Interviewer: The site on this copper(I)-binding protein from Betaproteobacteria mixes greasy methionines with charged side chains and exposed backbone. How does a 91-residue minibinder satisfy all three?

The target sequence is: MNFPGPKSILARYGLAALLAVGAASAVHAQVRVDRAWVRATVPNQSATGTFMRLTAQKDVVLTGAHSPAAGIAEVHLMSMDNGIMRMRAAERVPLKAGQTIELKSGGLHIMMMDLKKQIKTGDSVPLTLSFAAADGTLSRVEASATAGFAPPTR

The starting binder is: EAEFTMEDTEDLMDLIWALPSPGQRSDAEAFFLRMEAVRVRRSGDNIDIRFYGSDPALINPDMEAFLEELRKALAAELGLNITITLEVEEQ

Predicted complex (target, then binder):
Amino acid sequence: MNFPGPKSILARYGLAALLAVGAASAVHAQVRVDRAWVRATVPNQSATGTFMRLTAQKDVVLTGAHSPAAGIAEVHLMSMDNGIMRMRAAERVPLKAGQTIELKSGGLHIMMMDLKKQIKTGDSVPLTLSFAAADGTLSRVEASATAGFAPPTR
Amino acid sequence: EAEFTMEDTEDLMDLIWALPSPGQRSDAEAFFLRMEAVRVRRSGDNIDIRFYGSDPALINPDMEAFLEELRKALAAELGLNITITLEVEEQ
């Protein structure tokens, strides 16, 4: 039984009942996805970048991505060293509890390759993100990326 | 001669991704799945793009043809002289 400290249950009277229900809801939001967007494409374009903000509620590791819009989706890291821009698959991206990371141009992002169709401005593109917790628990987070040429919020 | 910044290199790569696939689509996908790094330099109207990879599958006539079509497409789009070099260093 993992009860938080000895604080009075009465101090959480309504919330205690919701917390009992909420103990199972950890499956909903170990990671929140915000401002997910994918760069719109021209016809026959074979790949595009996908960007978002990720906020972890617990320590987790981002281990992969998938979308039915693409044959391959991978987390990639871009960096610059001595005038050379390197592109590497990022197999494991750790997020600490409370941490927000940005998947953005010029850094971590999701590369979608072998695109099945043109992605047009305004399209909603489904994404599945895979995470592993420290105890080995696997989870997935569903999100939807809006197609365009800039992040959704200004 | 000047090195491209990270932002300018990204902008060029974004342009490359947005171009219709020069040559066959499968060749473009094979190339970009194996590409590990890029360096871009400009001198006047000349842009020198050097791609880096380590997979020996990059060394073949289909990849050479794809890169030549990419060079042509970029030159047409930008109105500049484009040189593309692929450097493959086997592990």

Designer: We can explore that through replacements in the binder, comparing each mutant with the parent sequence, meaning the best design so far. All structures and outcomes here are computed, not measured.

Interviewer: Take E10->Y + R39->V. Would that tighten or loosen the predicted grip?

Designer: Binder E10, in the first helix, touches target M85 and hydrogen-bonds to S105 and the G106 backbone. Binder R39, in the first strand, lies against target I84 and bonds to the N82 backbone. The modelled grip loosens greatly, with no reliable pose remaining. A bulky ring or a lost hydrogen bond could be responsible, but the two replacements can't be separated.

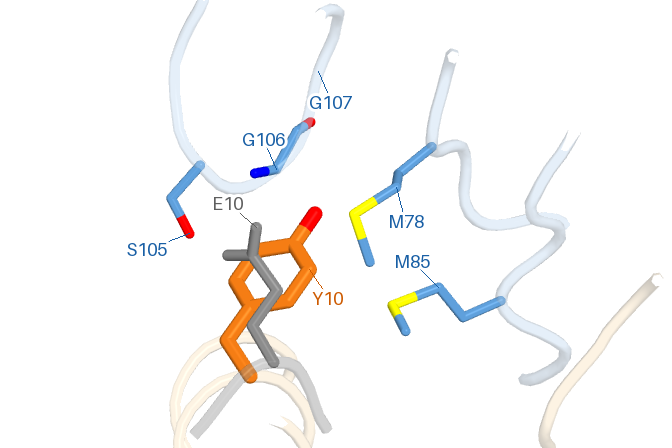
E10->Y is overlaid on the earlier pose near target M85, S105 and G106, with the old side chain gray, the new one orange and target residues blue. The close-ups each come from a single predicted structure, whose polar contacts are dashed; the text counts only contacts that most of the models share.

Interviewer: What about E10->V alone, at that same spot by target M85 and S105? Better or worse?

Designer: Predicted binding is better, so this becomes the parent sequence. Valine rests against target S105 and G106, and binder D14 picks up a hydrogen bond to S105. Glutamate's bonds may not have repaid the cost of stripping water from a charge beside methionines.

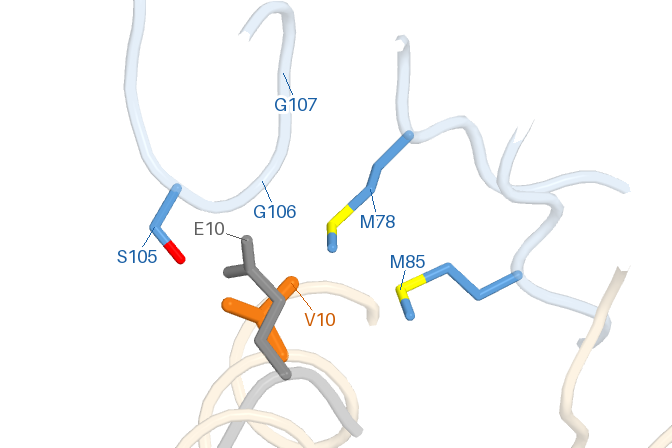
E10->V is shown with target M78, M85, S105 and G106.

Interviewer: With W17->M + L33->R, does the binder become less sticky in the model?

Designer: Binder W17 contacts target M111 and makes a backbone bond to Q45, while L33, in the second helix, touches target I72 and M113. The mutant is predicted to be stickier, and both replacements stay. Methionine settles on target A47, arginine only grazes I72, and the binder's contacts with S105 and G106 fade. Those contacts don't explain the gain.

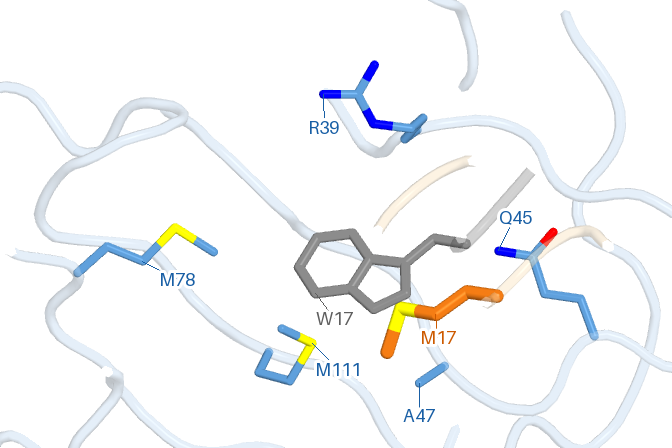
W17->M is shown with target Q45, A47 and M111.

Interviewer: Does M35->Q + V38->P improve predicted affinity?

Designer: Binder M35 rests on target M87, and V38 both touches target M85 and pairs with its backbone. Predicted affinity drops sharply, and no dependable pose emerges. Proline lacks an amide hydrogen and distorts strands, so it probably disrupts the pairing, though the polar glutamine may contribute.

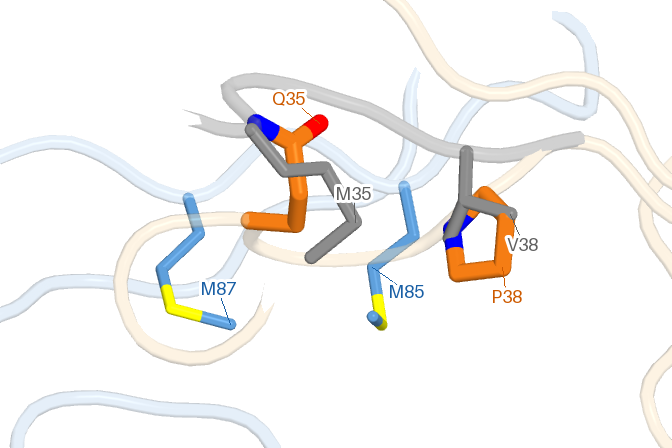
V38->P and M35->Q are overlaid on the earlier pose beside target M85 and M87.

Interviewer: Is E3->K + A37->E an upgrade?

Designer: Binder E3 brushes target G83, and A37 sits against target R86. It's a large predicted downgrade. E37 forms a salt bridge with R86 and touches I84, while K3 remains peripheral. But the pose shifts, and binder M6 and E29 lose their contacts with target M85 and S46. An attractive charge pair may be worth little if the rest of the interface has to move.

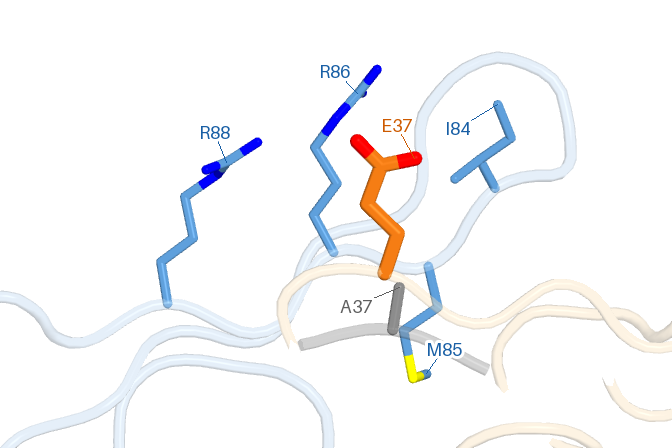
A37->E is shown with target I84, M85 and R86.

Interviewer: Is modelled binding preserved, improved or reduced after V10->E + D14->E + A18->E?

Designer: Binder V10 lightly touches the target patch around M85, D14 forms a salt bridge with target R39, and A18 skims V42 and Q45. Predicted binding is reduced. E10 regains its bonds to target S105 and G106, E14 keeps the bridge, and E18 meets V42. I suspect the cost of placing acids against nonpolar surface, consistent with the earlier single replacement at position 10.

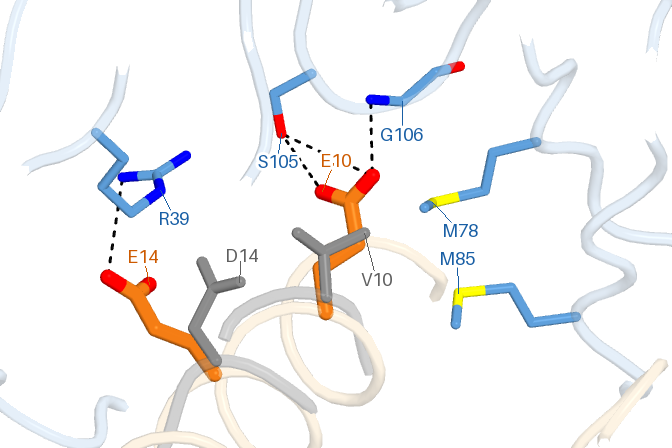
V10->E and D14->E are shown with target R39, M78, M85 and S105.

Interviewer: Would M17->I + E36->I + A37->K tighten the grip or loosen it?

Designer: Binder M17 touches target A47, E36 pairs with the M87 backbone, and A37 faces R86. The prediction is a much looser grip, without a trustworthy pose. Lysine could repel target R86, or position 37 may simply suit a small residue, since both longer ones appear in poor mutants. Neither is tested alone.

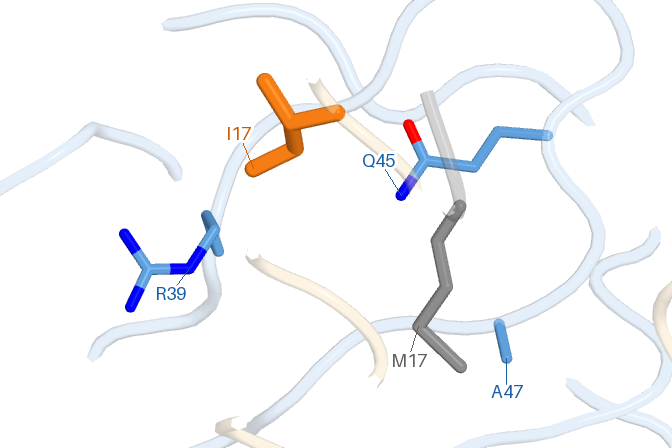
M17->I is overlaid on the earlier pose near target R39, Q45 and A47.

Interviewer: Suppose I'm considering ordering R25->K + E29->D + E36->K. How does it compare with the parent sequence?

Designer: Binder R25 and E29 both touch target S46. R25 also bonds to the L115 backbone, E29 lies near the like-charged D114, and E36 pairs with M87. This mutant is predicted to bind better and becomes the parent sequence. Both backbone bonds survive, K25 meets target N44, and D29 hydrogen-bonds to S46, though it remains near D114. Binder F32 now contacts target S46 and A47, and R33 forms a salt bridge with D114. The second helix seems to seat more snugly.

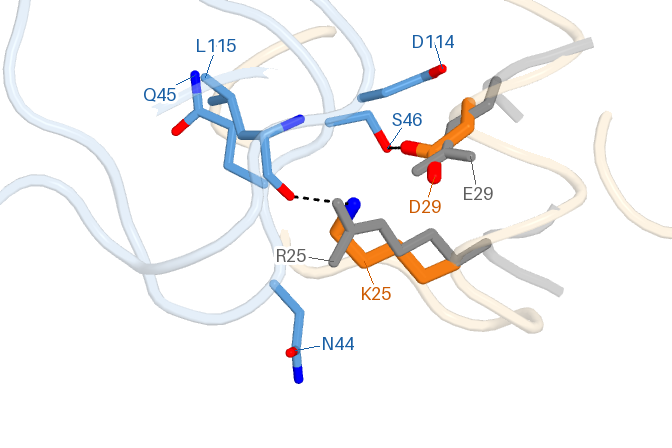
R25->K and E29->D are shown with target N44, S46, D114 and L115.

Interviewer: Does M17->I + F32->Y + E89->W make it less sticky?

Designer: Binder M17 and F32 share target A47, with M17 also bonding to Q45 and F32 touching S46. Binder E89 forms a salt bridge with target R86. Yes, it's less sticky in the model. I17 keeps its contacts, Y32 loses S46, and W89 lies on I84 and R86 without the charge pairing. Binder K25 replaces R33 as the partner of target D114, and Y52 leaves I84. Several small losses may outweigh the new packing.

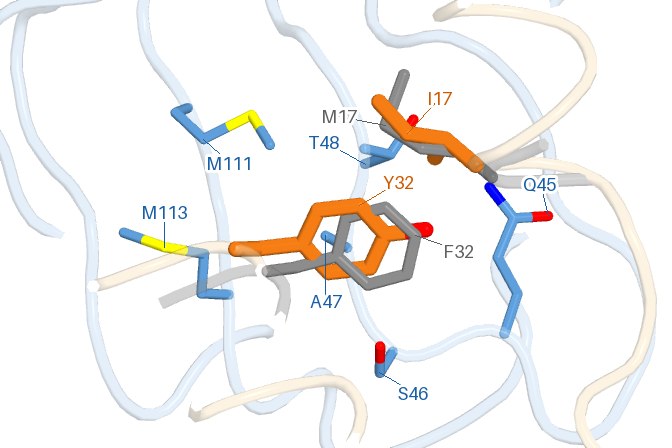
M17->I and F32->Y are shown with target Q45, S46 and A47.

Interviewer: Does affinity improve with K36->Y + E89->Q?

Designer: Binder K36 pairs with the target's M87 backbone, and E89 has that bridge to R86. No, computed affinity drops. Tyrosine keeps the pairing, but glutamine makes no lasting contact, and binder F32 comes away from target S46 and A47. Both mutants lacking E89 fare worse, which suggests its bridge matters without isolating it.

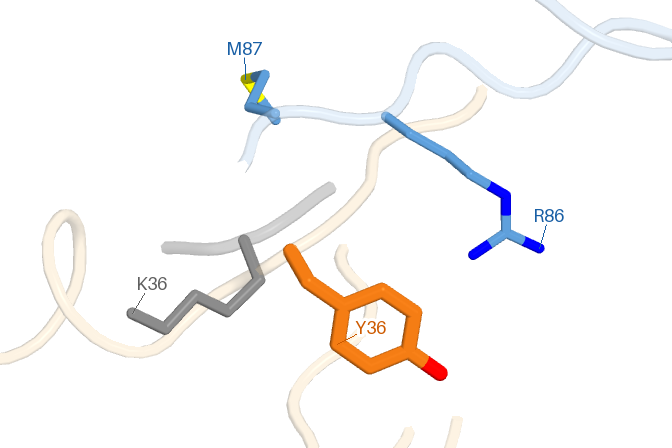
K36->Y is shown with target R86 and M87.

Interviewer: Would T9->F + V10->E + A18->E count as an upgrade?

Designer: Binder T9 touches target M85, while V10 and A18 make only glancing contacts around M85 and V42. It's predicted to be a downgrade. F9 reaches target M80 as well as M85, E10 bonds to S105 and G106, and E18 hardly engages. Binder Y52 also loses target I84. The recurring glutamates are plausible culprits and could mask any benefit from phenylalanine.

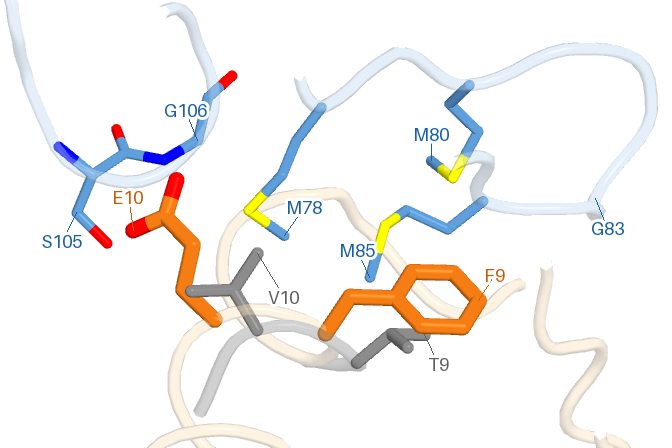
V10->E and T9->F are shown with target M80, M85, S105 and G106.

Interviewer: What happens to binding after V10->I + A18->R + S21->A?

Designer: Binder V10 and A18 have those same faint contacts, and S21, in a loop, has no steady partner. Predicted binding improves, and all three carry forward. I10 packs against target M78 and M85, though binder M6 gives up M85. R18 bonds to the target's A40 backbone and lies along V42 and F149, while A21 remains free. Isoleucine probably fills the methionine patch better, and arginine offers both a long aliphatic stem and a hydrogen-bonding tip.

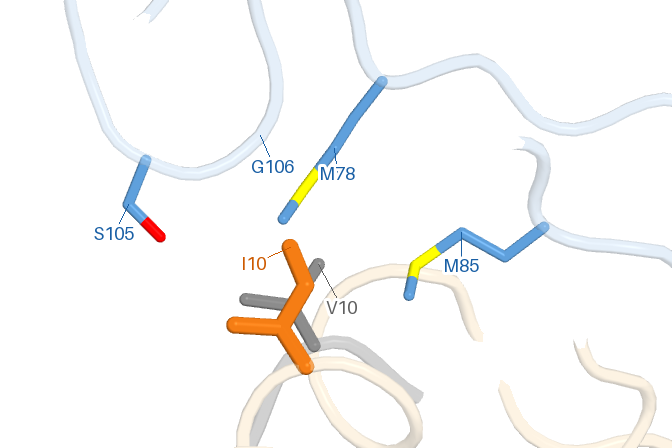
V10->I is shown with target M78, M85, S105 and G106.

Interviewer: Would D14->N + M35->L tighten or loosen the hold?

Designer: Binder D14 has its salt bridge to target R39, and M35 rests on target M87. The modelled hold tightens, giving a new parent sequence. N14 hydrogen-bonds to R39 and packs against it, while L35 keeps the M87 contact. A neutral amide may be cheaper to bury than an acid, or leucine may fit better.

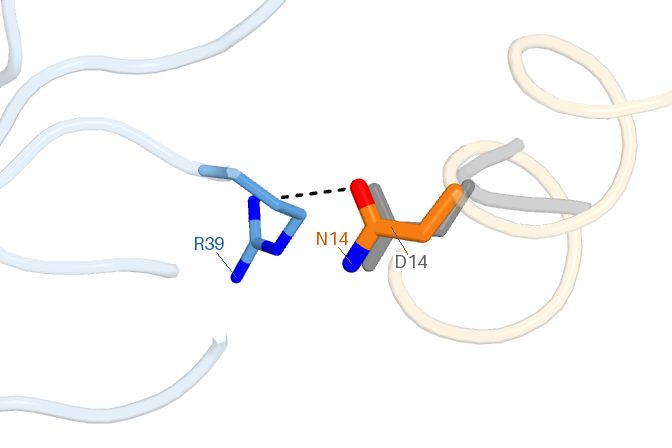
D14->N is shown with target R39.

Interviewer: If I ordered P22->G + E90->R, should I expect better or worse binding?

Designer: Both binder positions lie in loops with no steady target contact. Expect about the same binding, so the parent sequence stands. Neither new residue engages the target, which probably explains it.

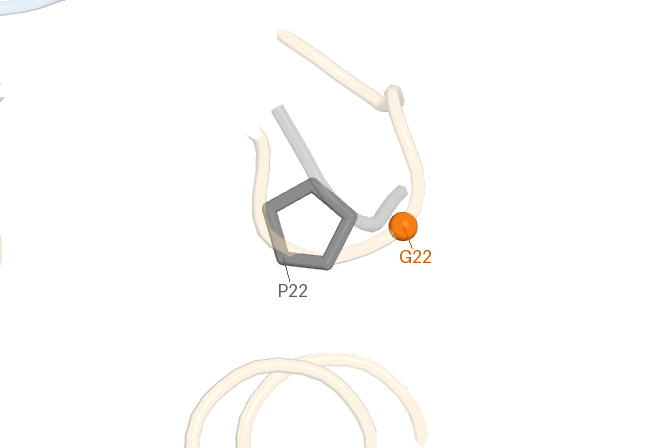
P22->G is shown, with no target residue close enough to draw.

Interviewer: Is E3->D + A57->S any less sticky?

Designer: Binder E3 just grazes target G83, and A57 has no regular partner. It's predicted to be about equally sticky, and isn't kept. D3 and binder R39 now touch target G83, but that arginine loses its bond to N82, and S57 stays uninvolved. The small changes may cancel.

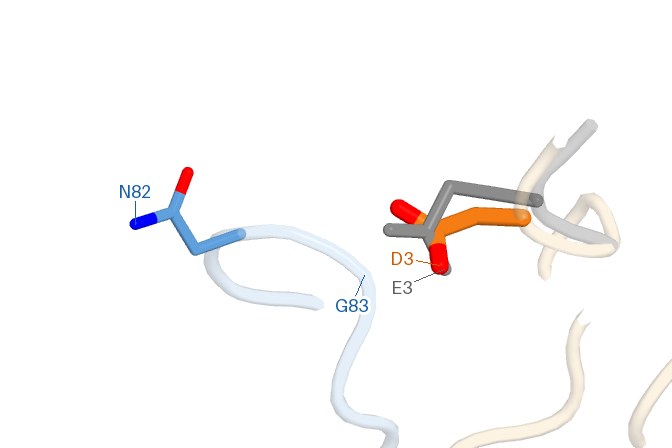
E3->D is shown with target N82 and G83.

Interviewer: Does P20->A + N46->D + Y52->W raise affinity?

Designer: Of these binder residues, only Y52 has a steady contact, with target I84. Computed affinity is roughly unchanged, so the parent sequence stays. Tryptophan also covers I84. Binder A21 gains target N44 and Q45, while R18 loses A40 and F149, and binder R39 loses N82. It looks like an even trade.

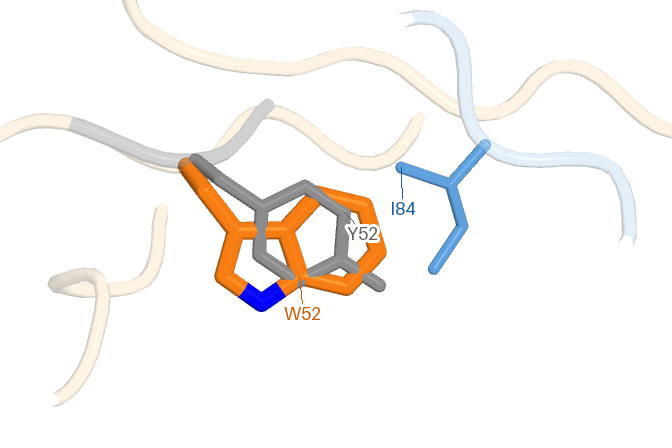
Y52->W is shown with target I84.

Interviewer: Is E3->D + D8->Q + I59->H an upgrade?

Designer: Binder E3 skims target G83, while D8 and I59 have no consistent contact. It's a sideways move in the prediction, and isn't adopted. D3 and binder R39 again touch G83, apparently too minor a gain to matter, and Q8 and H59 remain unengaged.

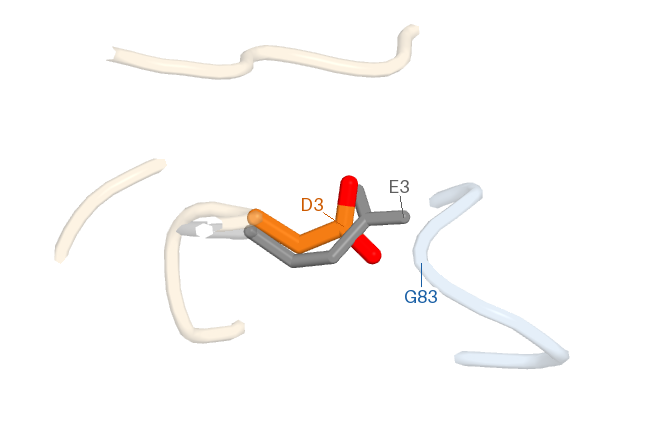
E3->D is shown beside target G83.

Interviewer: Which design comes out best overall?

Designer: The parent sequence established by D14->N + M35->L. It has a confidently modelled interface and is predicted to bind far better than the starting design.

Its sequence is: EAEFTMEDTIDLMNLIMRLPAPGQKSDADAFFRRLKAVRVRRSGDNIDIRFYGSDPALINPDMEAFLEELRKALAAELGLNITITLEVEEQ

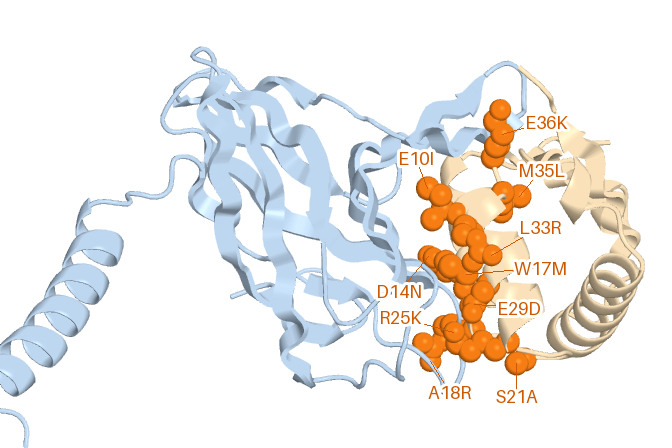
The final complex shows the target in pale blue, the binder in pale orange and side chains that differ from the start as orange spheres.

Interviewer: So what does this target want from a binder?

Designer: The predictions favor a strand whose positions 36 and 38 pair with the backbone of target M87 and M85. Around it, they favor nonpolar leucine at binder position 35, small alanine at 37, arginine at 39 and an aromatic at 52 over target I84, with glutamate at 89 facing target R86.

In the binder's first helix, they favor a branched hydrophobe at 10, joining M6 and T9 on the target's methionines. Asparagine at 14 meets target R39, methionine at 17 covers A47, and arginine at 18 reaches the A40 backbone. In the second helix, K25, D29, F32 and R33 engage the target loops around S46 and D114.

They disfavor glutamate at binder positions 10 and 18, proline in the pairing strand, long charged residues at 37 and loss of E89. Most of these preferences are inferred from combined replacements, and the firmest is valine over glutamate at position 10.